Engineer: The target is the bacterial ATP-dependent DNA helicase RecQ, possibly a single domain of it: MYSRLRERRRELAEQEAVPVYAVCTNEQLAEMAKRRVSTPGGLQEIEGFGEAKAAKYAAGLLEVLGASGASNEAGG

The starting antibody Fv, numbered sequentially along each chain, is: VH: QVQLQQWGAGLLKPSETLSLTCGVYGESISSSSWSWVRQPPGKRLEWIGEINSDRDTYYHPSLKSRVTISLDMSKNQFSLNLTSVTAADTAVYFCARVDIRGGGSFAPWGQGTLVTVSS VL: DIQMTQSPSFVSASVGDRVTITCRASQGVDKYFAWYQQKPGKAPKLVIYAASKLQSGVPSRFSGSGSGTEFTLTISSLQPEDFATYYCQHSYETVSFGQGTKLEIK

Predicted starting complex, target first:
């Protein structure tokens, strides 16, 4: 989970041509994984990850966070 | 061309709050990101933090509990507050524009303000 | 955190010499990397941004190369005005600067 989120953060940062900290900090990313956040509202409960960041990055982050818990995907 | 000019008190006693302001000329403050960087005498540059046009802030973890960077859109200015200063906070403080599309580089810089915290 | 280590810490060279300064990052920083020149009592001046791009107004004798973890700044023909301290910088998970390389002209 955490390593996939770090890779997704790198991809989002690359798409916007910004440093990875401008997407989210290492602390925020670890908290997303620890809580197993699954909704845009859940992301905004993380300290320092507010509405503006959620509007930009929530879809991309939740795609990774939801993949293992959301369906019977390619694990079989 | 964008120019930065900075001001604020340069002599503080321990436990006081450092307060500096940077004026931005030639560009709207809402069009870029803005940073504070300091340099203790004879030492390397140290990043303090950054604020973007959405008012998101990013602070160095070692300073996060004491630092606030703010925007004032009406004055086209941004500011630094650093609370509970000690002698270790003695440094030249610079404001700078962050070029996000330039790999997060800093240009231009303000002229610098020496802040001395007495013992 | 990503450590930035410059080498050498000090260079003494003659006018016309080719000078190379190296900076190593402990982790990959892609091209989120810059070089600065700083003279005593002055603010740093951006020389190279995005690892290899020359900042406007900087002489073409300055060049940068590298990506990931190893970066170089080269001055192809040293001039008297190039006496300064040079710092590398990354912007990746945080922002940090190298310890500096002091360049003195013989």
């Amino acid at each position: 989970m955490y390593s996939r989120l770090r890779e997704r953060r790198r991809e989002l940062a690359e798409q916007e041509a910004v440093p990875v900290y401008a997407v989210c900090t290492n602390e925020q990313l670890a908290e997303m994984a620890k809580r197993r956040v699954s909704t845009p509202g859940g992301l905004q409960e993380i300290e320092g990850f507010g509405e503006a960041k959620a509007a930009k990055y929530a879809a991309g982050l939740l795609e990774v966070l939801g993949a293992s818990g959301a369906s019977n995907e390619a694990g079989g | 061309q964008v120019q930065l000019q900075q001001w604020g008190a340069g002599l503080l006693k321990p436990s006081e709050t450092l307060s500096l302001t940077c004026g931005v000329y030639g560009e709207s403050i809402s069009s870029s990101s803005w940073s504070w960087v300091r340099q203790p005498p004879g030492k390397r540059l140290e990043w303090i933090g950054e604020i973007n046009s959405d008012r998101d802030t990013y602070y160095h973890p070692s300073l996060k509990s004491r630092v606030t960077i703010s925007l004032d859109m009406s004055k086209n200015q941004f500011s630094l507050n650093l609370t509970s200063v000690t002698a270790a906070d003695t440094a030249v403080y610079f404001c700078a524009r962050v070029d996000i599309r330039g790999g997060g580089s800093f240009a231009p810089w303000g002229q610098g303000t020496l802040v001395t915290v007495s013992s | 955190d990503i450590q930035m280590t410059q080498s050498p810490s000090f260079v003494s060279a003659s006018v016309g010499d080719r000078v190379t300064i190296t900076c190593r990052a402990s982790q990959g920083v892609d091209k989120y990397f810059a070089w600065y020149q700083q003279k005593p009592g002055k603010a740093p001046k951006l020389v190279i941004y995005a690892a290899s791009k020359l900042q406007s107004g900087v002489p073409s004798r300055f060049s940068g190369s590298g990506s990931g973890t190893e970066f170089t700044l080269t001055i192809s023909s040293l001039q008297p005005e190039d006496f300064a301290t040079y710092y590398c910088q990354h912007s990746y998970e945080t922002v940090s600067f190298g310890q500096g390389t002091k360049l003195e002209i013989k």

Analyst: All the structures and binding effects we discuss are computed predictions, not laboratory measurements.

Engineer: What does heavy-chain isoleucine 100 to leucine do? The isoleucine, in CDR-H3, rests against target Val18.

Analyst: Predicted binding is improved, and this mutant becomes the working design. Leucine keeps that contact and also reaches target Pro19 and Ala22. It branches farther from the backbone than isoleucine, which probably suits this nonpolar patch.

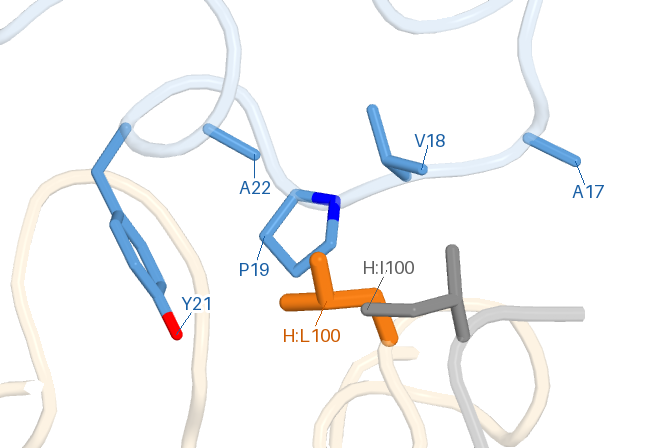
Heavy-chain isoleucine 100 (gray) to leucine (orange), with target Val18, Pro19 and Ala22 (blue). Dashes in these pictures mark polar contacts in a single prediction; only those that persist from model to model count as bonds in the text.

Engineer: Suppose we take that heavy-chain leucine 100 to methionine, along with light-chain serine 91 to isoleucine. The serine, in CDR-L3, touches target Pro19.

Analyst: The predicted effect is strongly negative, and no reliable binding arrangement emerges. Both positions adjoin target Pro19, so crowding is plausible, but neither edit can be singled out.

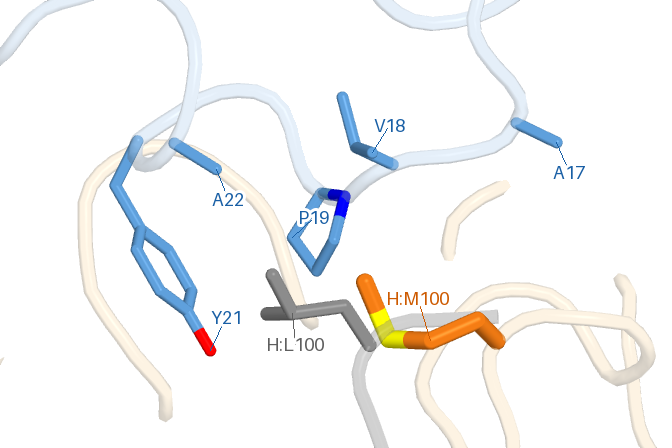
Heavy-chain leucine 100 to methionine, beside target Val18, Pro19 and Ala22.

Engineer: How about light-chain tyrosine 92 to tryptophan with glutamate 93 to leucine? Both CDR-L3 residues touch target Val20. The tyrosine makes backbone-to-backbone hydrogen bonds with target Val20 and Tyr21, while the glutamate forms salt bridges with target Arg6 and Arg9 and a hydrogen bond to Asn26.

Analyst: Predicted binding is greatly reduced, with no dependable placement for the antibody. Leucine cannot pair with arginines, which may be the cause, though this mutant doesn't separate the edits.

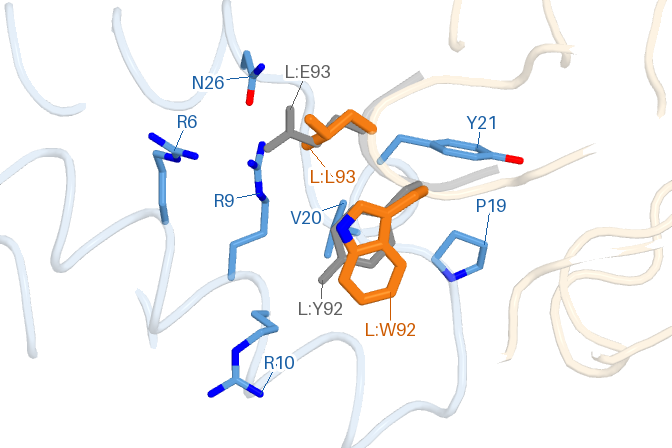
Light-chain tyrosine 92 to tryptophan and glutamate 93 to leucine, near target Arg6, Arg9, Arg10 and Val20.

Engineer: And light-chain tyrosine 92 to phenylalanine with valine 95 to tryptophan? The valine lies against target Tyr21.

Analyst: That pair is predicted to be very damaging, and the complex is too uncertain to read. Tryptophan may be too large beside target Tyr21, or the lost tyrosine hydroxyl may matter.

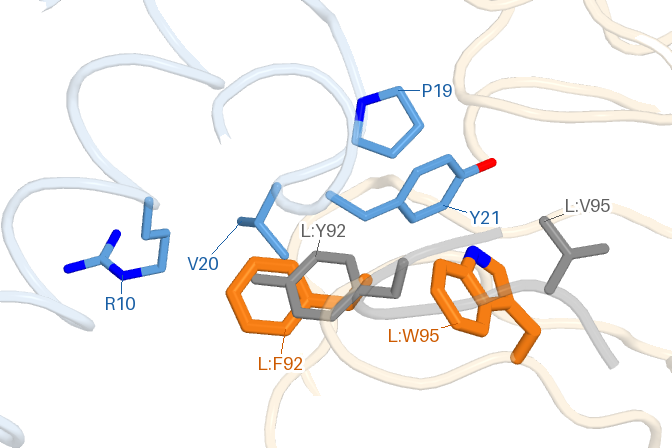
Light-chain tyrosine 92 to phenylalanine and valine 95 to tryptophan, with target Val20 and Tyr21.

Engineer: In CDR-H3, heavy-chain Arg101 hydrogen-bonds to the backbone of target Glu16. What about arginine 101 to leucine?

Analyst: Predicted binding is sharply reduced. There is no trustworthy structure to explain it, but a positive, flexible side chain may suit this spot near a target glutamate better than a purely nonpolar one.

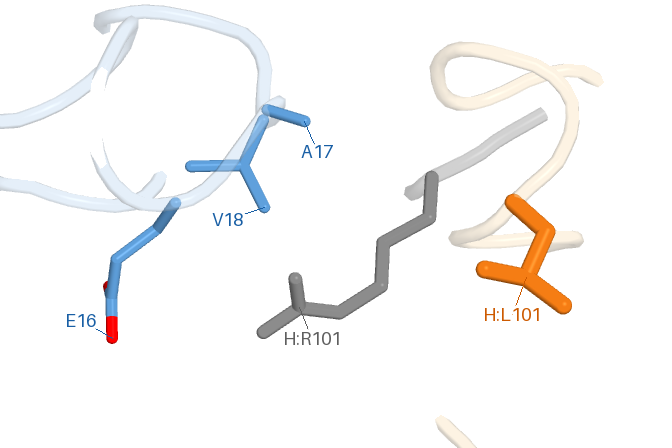
Heavy-chain arginine 101 to leucine, overlaid on the working design's pose, with target Glu16, Ala17 and Val18.

Engineer: What happens with light-chain glutamate 93 to tyrosine, at the position facing target Arg6 and Arg9?

Analyst: It has a large negative predicted effect, and the antibody finds no convincing position. A neutral ring cannot replace the salt bridges, which is the likely problem.

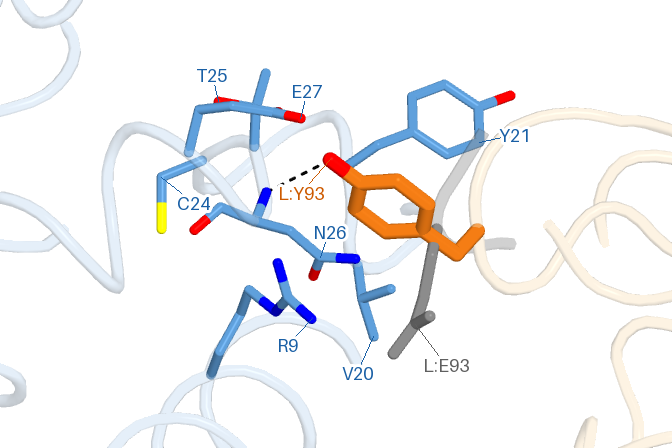
Light-chain glutamate 93 to tyrosine, near target Arg9, Val20 and Asn26.

Engineer: And the same light-chain glutamate 93 to leucine, by itself?

Analyst: This is also predicted to be very damaging, again without a reliable complex. The edit could therefore account for the earlier loss when paired with light-chain Trp92. Both replacements suggest that the negative charge matters.

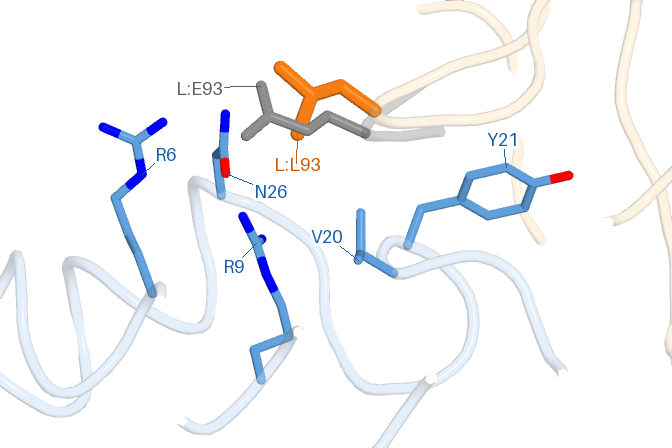
Light-chain glutamate 93 to leucine, with target Arg6, Arg9 and Asn26.

Engineer: Light-chain Tyr32, in CDR-L1, lies over target Val18 and Pro19 and hydrogen-bonds to the Val18 backbone. How does tyrosine 32 to arginine fare?

Analyst: Predicted binding is reduced. Arginine preserves the hydrogen bond but loses the packing, and heavy-chain Leu100 loses touch with target Ala22. The ring's broad surface seems to supply something the bond alone cannot.

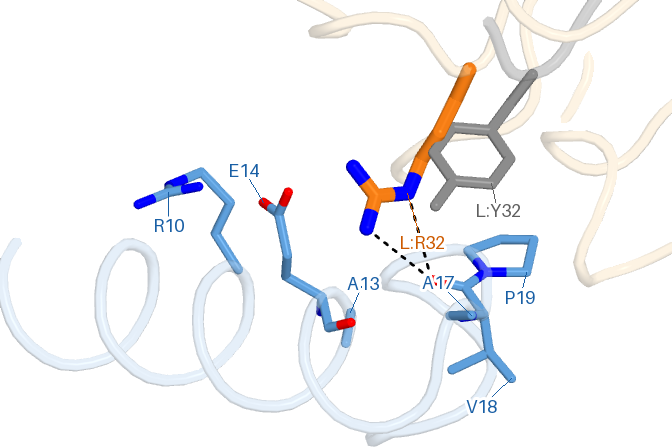
Light-chain tyrosine 32 to arginine, near target Glu14, Val18 and Pro19.

Engineer: Consider heavy-chain tyrosine 58 to serine with arginine 101 to lysine. The tyrosine, in CDR-H2, contacts target Tyr21, Ala22 and Lys53, and the arginine bonds to the target's Glu16 backbone.

Analyst: The pair is predicted to be advantageous, and both edits join the working design. Serine retains only target Tyr21, and lysine settles against target Val18. Heavy-chain Asp56 gains a hydrogen bond to the target's Gly50 backbone, while the backbone of heavy-chain Thr57 bonds to target Gln28 and the Gly48 backbone. The smaller residue may let CDR-H2 approach more closely, although the credit can't be divided between the edits.

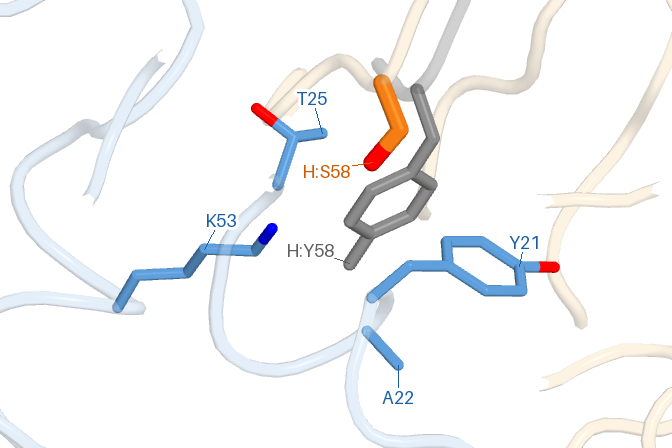
Heavy-chain tyrosine 58 to serine, with target Tyr21, Ala22 and Lys53.

Engineer: What about heavy-chain aspartate 56 to glutamine with lysine 101 to tyrosine? The aspartate touches target Lys53 as well as bonding to Gly50, and the lysine meets target Val18.

Analyst: Predicted binding is much reduced. Glutamine keeps the aspartate's contacts and adds packing against target Gly48 and Gly50, and tyrosine still meets target Val18. However, heavy-chain Thr57 loses both hydrogen bonds, and heavy-chain framework residue Trp47 loses contact with target Tyr21. Those losses may outweigh the local gains.

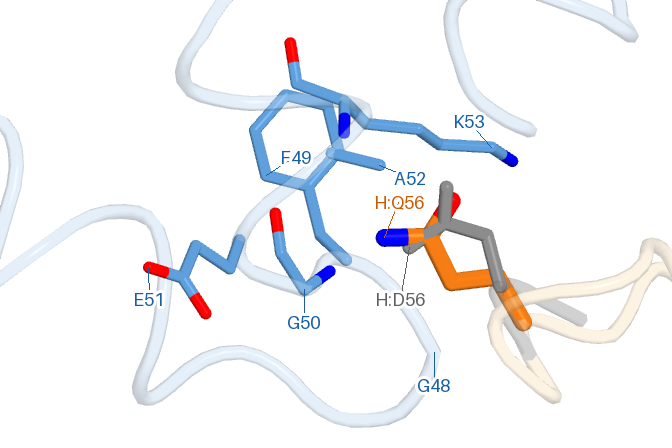
Heavy-chain aspartate 56 to glutamine, beside target Gly48, Gly50 and Lys53.

Engineer: Suppose we combine heavy-chain serine 58 to tyrosine, beside target Tyr21, with light-chain glutamate 93 to serine, at the salt bridges.

Analyst: The predicted effect is strongly negative. The new serine forms no salt bridges and only grazes the target. Tyrosine contacts target Tyr21 and hydrogen-bonds to Lys53, and heavy-chain Lys101 bonds to the target's Glu16 backbone. But CDR-H2 loses its bonds to target Gly50 and Gln28, and heavy-chain Trp47 leaves target Tyr21, so both edits may contribute.

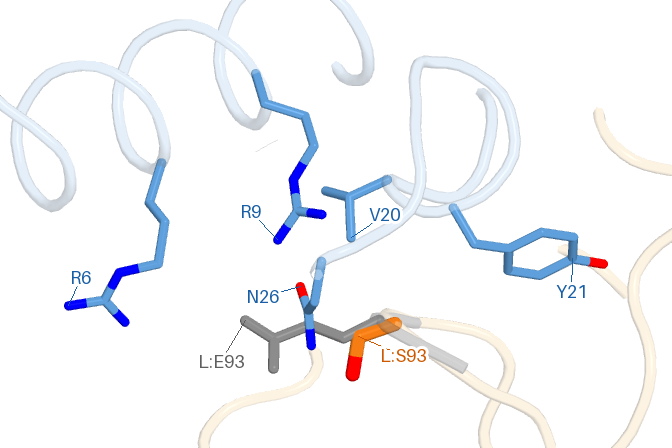
Light-chain glutamate 93 to serine, with target Arg6, Arg9 and Asn26.

Engineer: And heavy-chain aspartate 54 to serine with lysine 101 to glycine? The aspartate, in CDR-H2, touches target Ala52, and the lysine touches target Val18.

Analyst: This mutant's predicted binding is reduced. Serine hardly reaches target Ala52, and glycine only brushes target Ala17. Shortening both side chains probably removes useful contact.

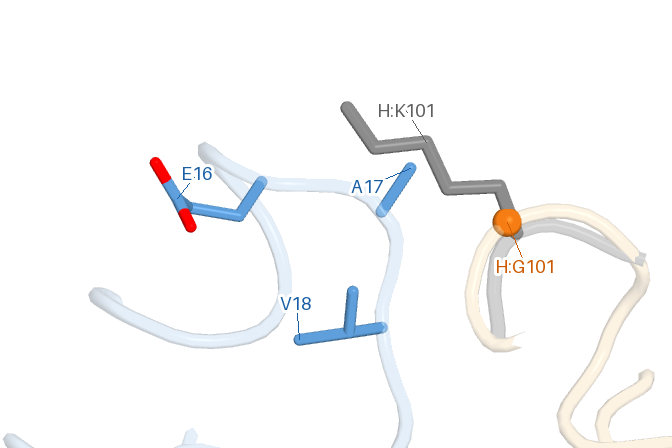
Heavy-chain lysine 101 to glycine, near target Glu16, Ala17 and Val18.

Engineer: What comes of heavy-chain serine 58 to tyrosine with lysine 101 to proline? The present residues rest on target Tyr21 and Val18, respectively.

Analyst: Together they are predicted to be highly damaging. Tyrosine regains target Ala22 and Lys53, but proline scarcely meets the target, and the CDR-H2 bonds to target Gln28, Gly48 and Gly50 disappear. Both mutants restoring this tyrosine lose CDR-H2 bonds, suggesting that its bulk holds the loop away.

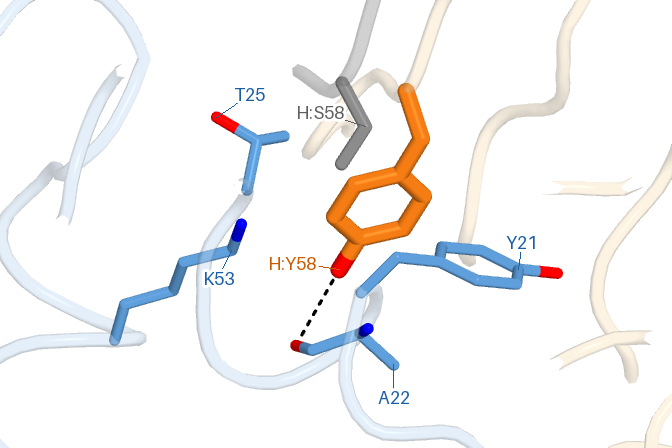
Heavy-chain serine 58 to tyrosine, with target Tyr21, Ala22 and Lys53.

Engineer: Heavy-chain Gly104, in CDR-H3, just skims target Pro19. What does glycine 104 to glutamate do?

Analyst: Predicted binding is greatly reduced, leaving no credible arrangement to inspect. There may be no room for a charged side chain, or the loop may need glycine's flexibility.

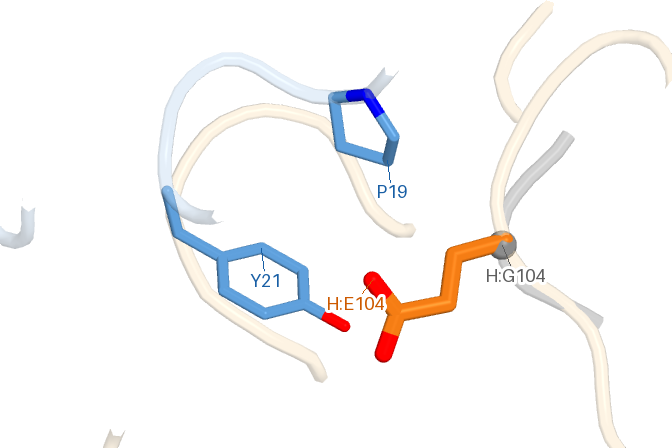
Heavy-chain glycine 104 to glutamate, overlaid on the working design's pose, with target Pro19 and Tyr21.

Engineer: How about heavy-chain leucine 100 to isoleucine with light-chain tyrosine 32 to isoleucine? Both present residues cover target Val18 and Pro19.

Analyst: A large negative effect is predicted, and the new contacts are uncertain. Earlier single edits favored leucine and tyrosine here, so the pair probably weakens the hold on one patch from both chains.

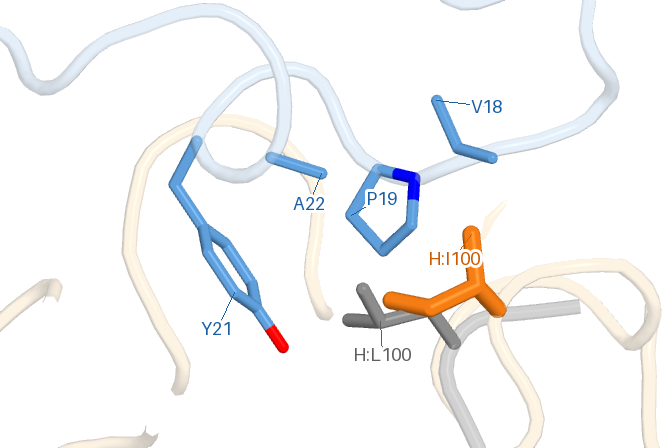
Heavy-chain leucine 100 to isoleucine, beside target Val18, Pro19 and Ala22.

Engineer: And light-chain tyrosine 32 to leucine with serine 91 to tryptophan, two positions that touch target Pro19?

Analyst: These are predicted to be severely damaging, with no well-defined complex. Leucine cannot make tyrosine's hydrogen bond, and tryptophan may overfill the serine's space. Either could be responsible.

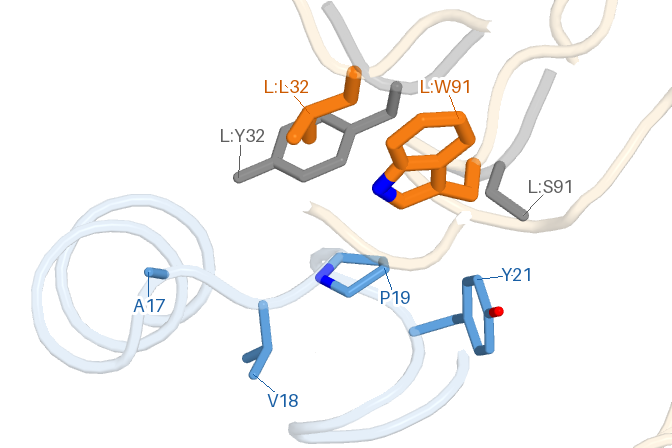
Light-chain tyrosine 32 to leucine and serine 91 to tryptophan, with target Val18 and Pro19.

Engineer: What about heavy-chain valine 98 to alanine with light-chain tyrosine 92 to tryptophan? The valine, in CDR-H3, grazes target Tyr21, while the tyrosine touches target Val20 and makes those backbone bonds.

Analyst: The predicted effect is positive, so the working design takes both edits. Tryptophan keeps the tyrosine's contacts and adds target Arg10, and light-chain Tyr32 picks up target Ala17. Alanine makes no consistent contact. A broader ring against the arginine is a plausible benefit, though the alanine could help indirectly.

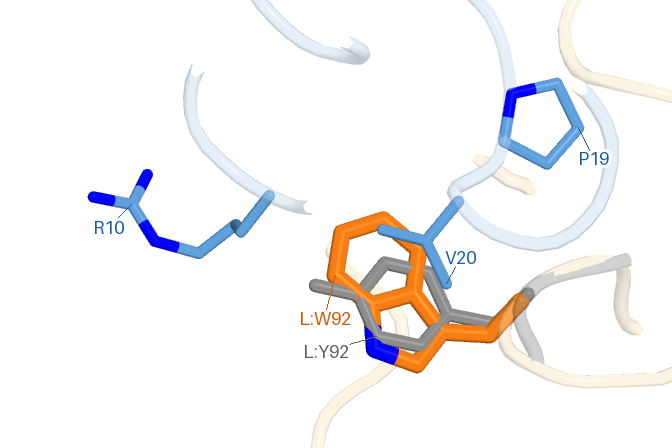
Light-chain tyrosine 92 to tryptophan, near target Arg10, Pro19 and Val20.

Engineer: And heavy-chain lysine 101 to arginine with light-chain threonine 94 to arginine? The lysine meets target Val18, and the threonine, in CDR-L3, lightly touches target Tyr21.

Analyst: Predicted binding is sharply reduced, without a dependable structure. Earlier designs accommodated heavy-chain Arg101, so suspicion falls on the light-chain edit, which adds bulk and positive charge to a loop facing target arginines. That remains an inference.

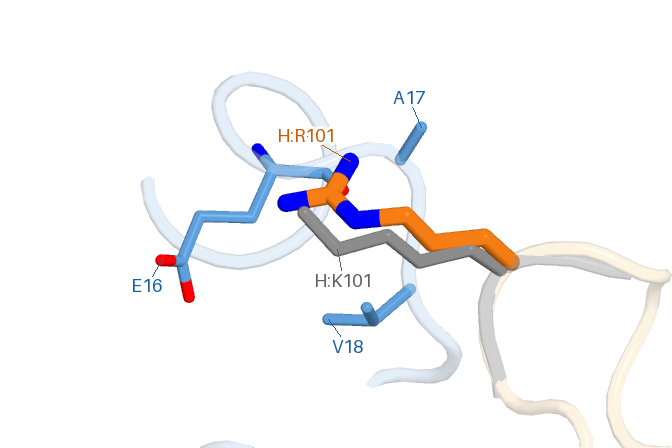
Heavy-chain lysine 101 to arginine, with target Glu16, Ala17 and Val18.

Engineer: Which design comes out best overall?

Analyst: The one carrying heavy-chain Ser58, Ala98, Leu100 and Lys101 with light-chain Trp92. Its predicted binding is greatly improved over the start, and its interface is modelled with moderate confidence.

Its sequence is: VH: QVQLQQWGAGLLKPSETLSLTCGVYGESISSSSWSWVRQPPGKRLEWIGEINSDRDTSYHPSLKSRVTISLDMSKNQFSLNLTSVTAADTAVYFCARADLKGGGSFAPWGQGTLVTVSS VL: DIQMTQSPSFVSASVGDRVTITCRASQGVDKYFAWYQQKPGKAPKLVIYAASKLQSGVPSRFSGSGSGTEFTLTISSLQPEDFATYYCQHSWETVSFGQGTKLEIK

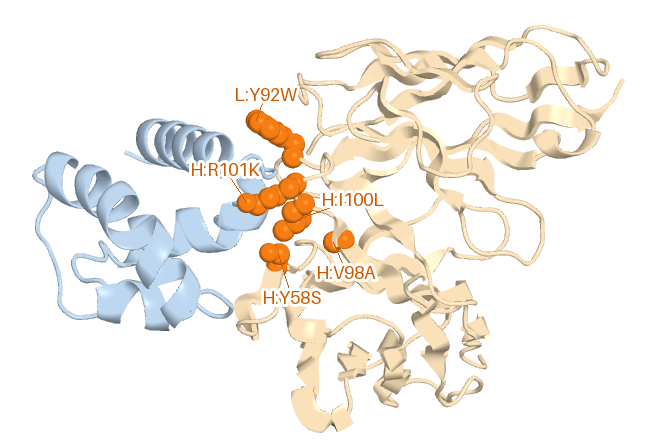
The whole final complex, with the target pale blue, the antibody pale orange and side chains that differ from the start as orange spheres.

Engineer: So what does this target want from a binder?

Analyst: The predictions favor close packing along the target's Val18 to Ala22 stretch. Heavy-chain Leu100 and the ring of light-chain Tyr32 cover target Val18 and Pro19. Heavy-chain Trp47, Glu50 and Ser58 and light-chain Val95 surround target Tyr21. Light-chain position 93 is best left as glutamate, paired with target Arg6 and Arg9.

On evidence from paired edits, they also favor a broad aromatic at light-chain 92, lysine at heavy-chain 101, and a small residue at heavy-chain 58, with CDR-H2 hydrogen-bonded to target Gln28, Gly48 and Gly50.

They argue against removing the charge at light-chain 93 or heavy-chain 101, replacing light-chain Tyr32, or putting glutamate at heavy-chain 104. Larger side chains at light-chain 91, 94 and 95 also look unfavorable, though each appears only alongside another edit.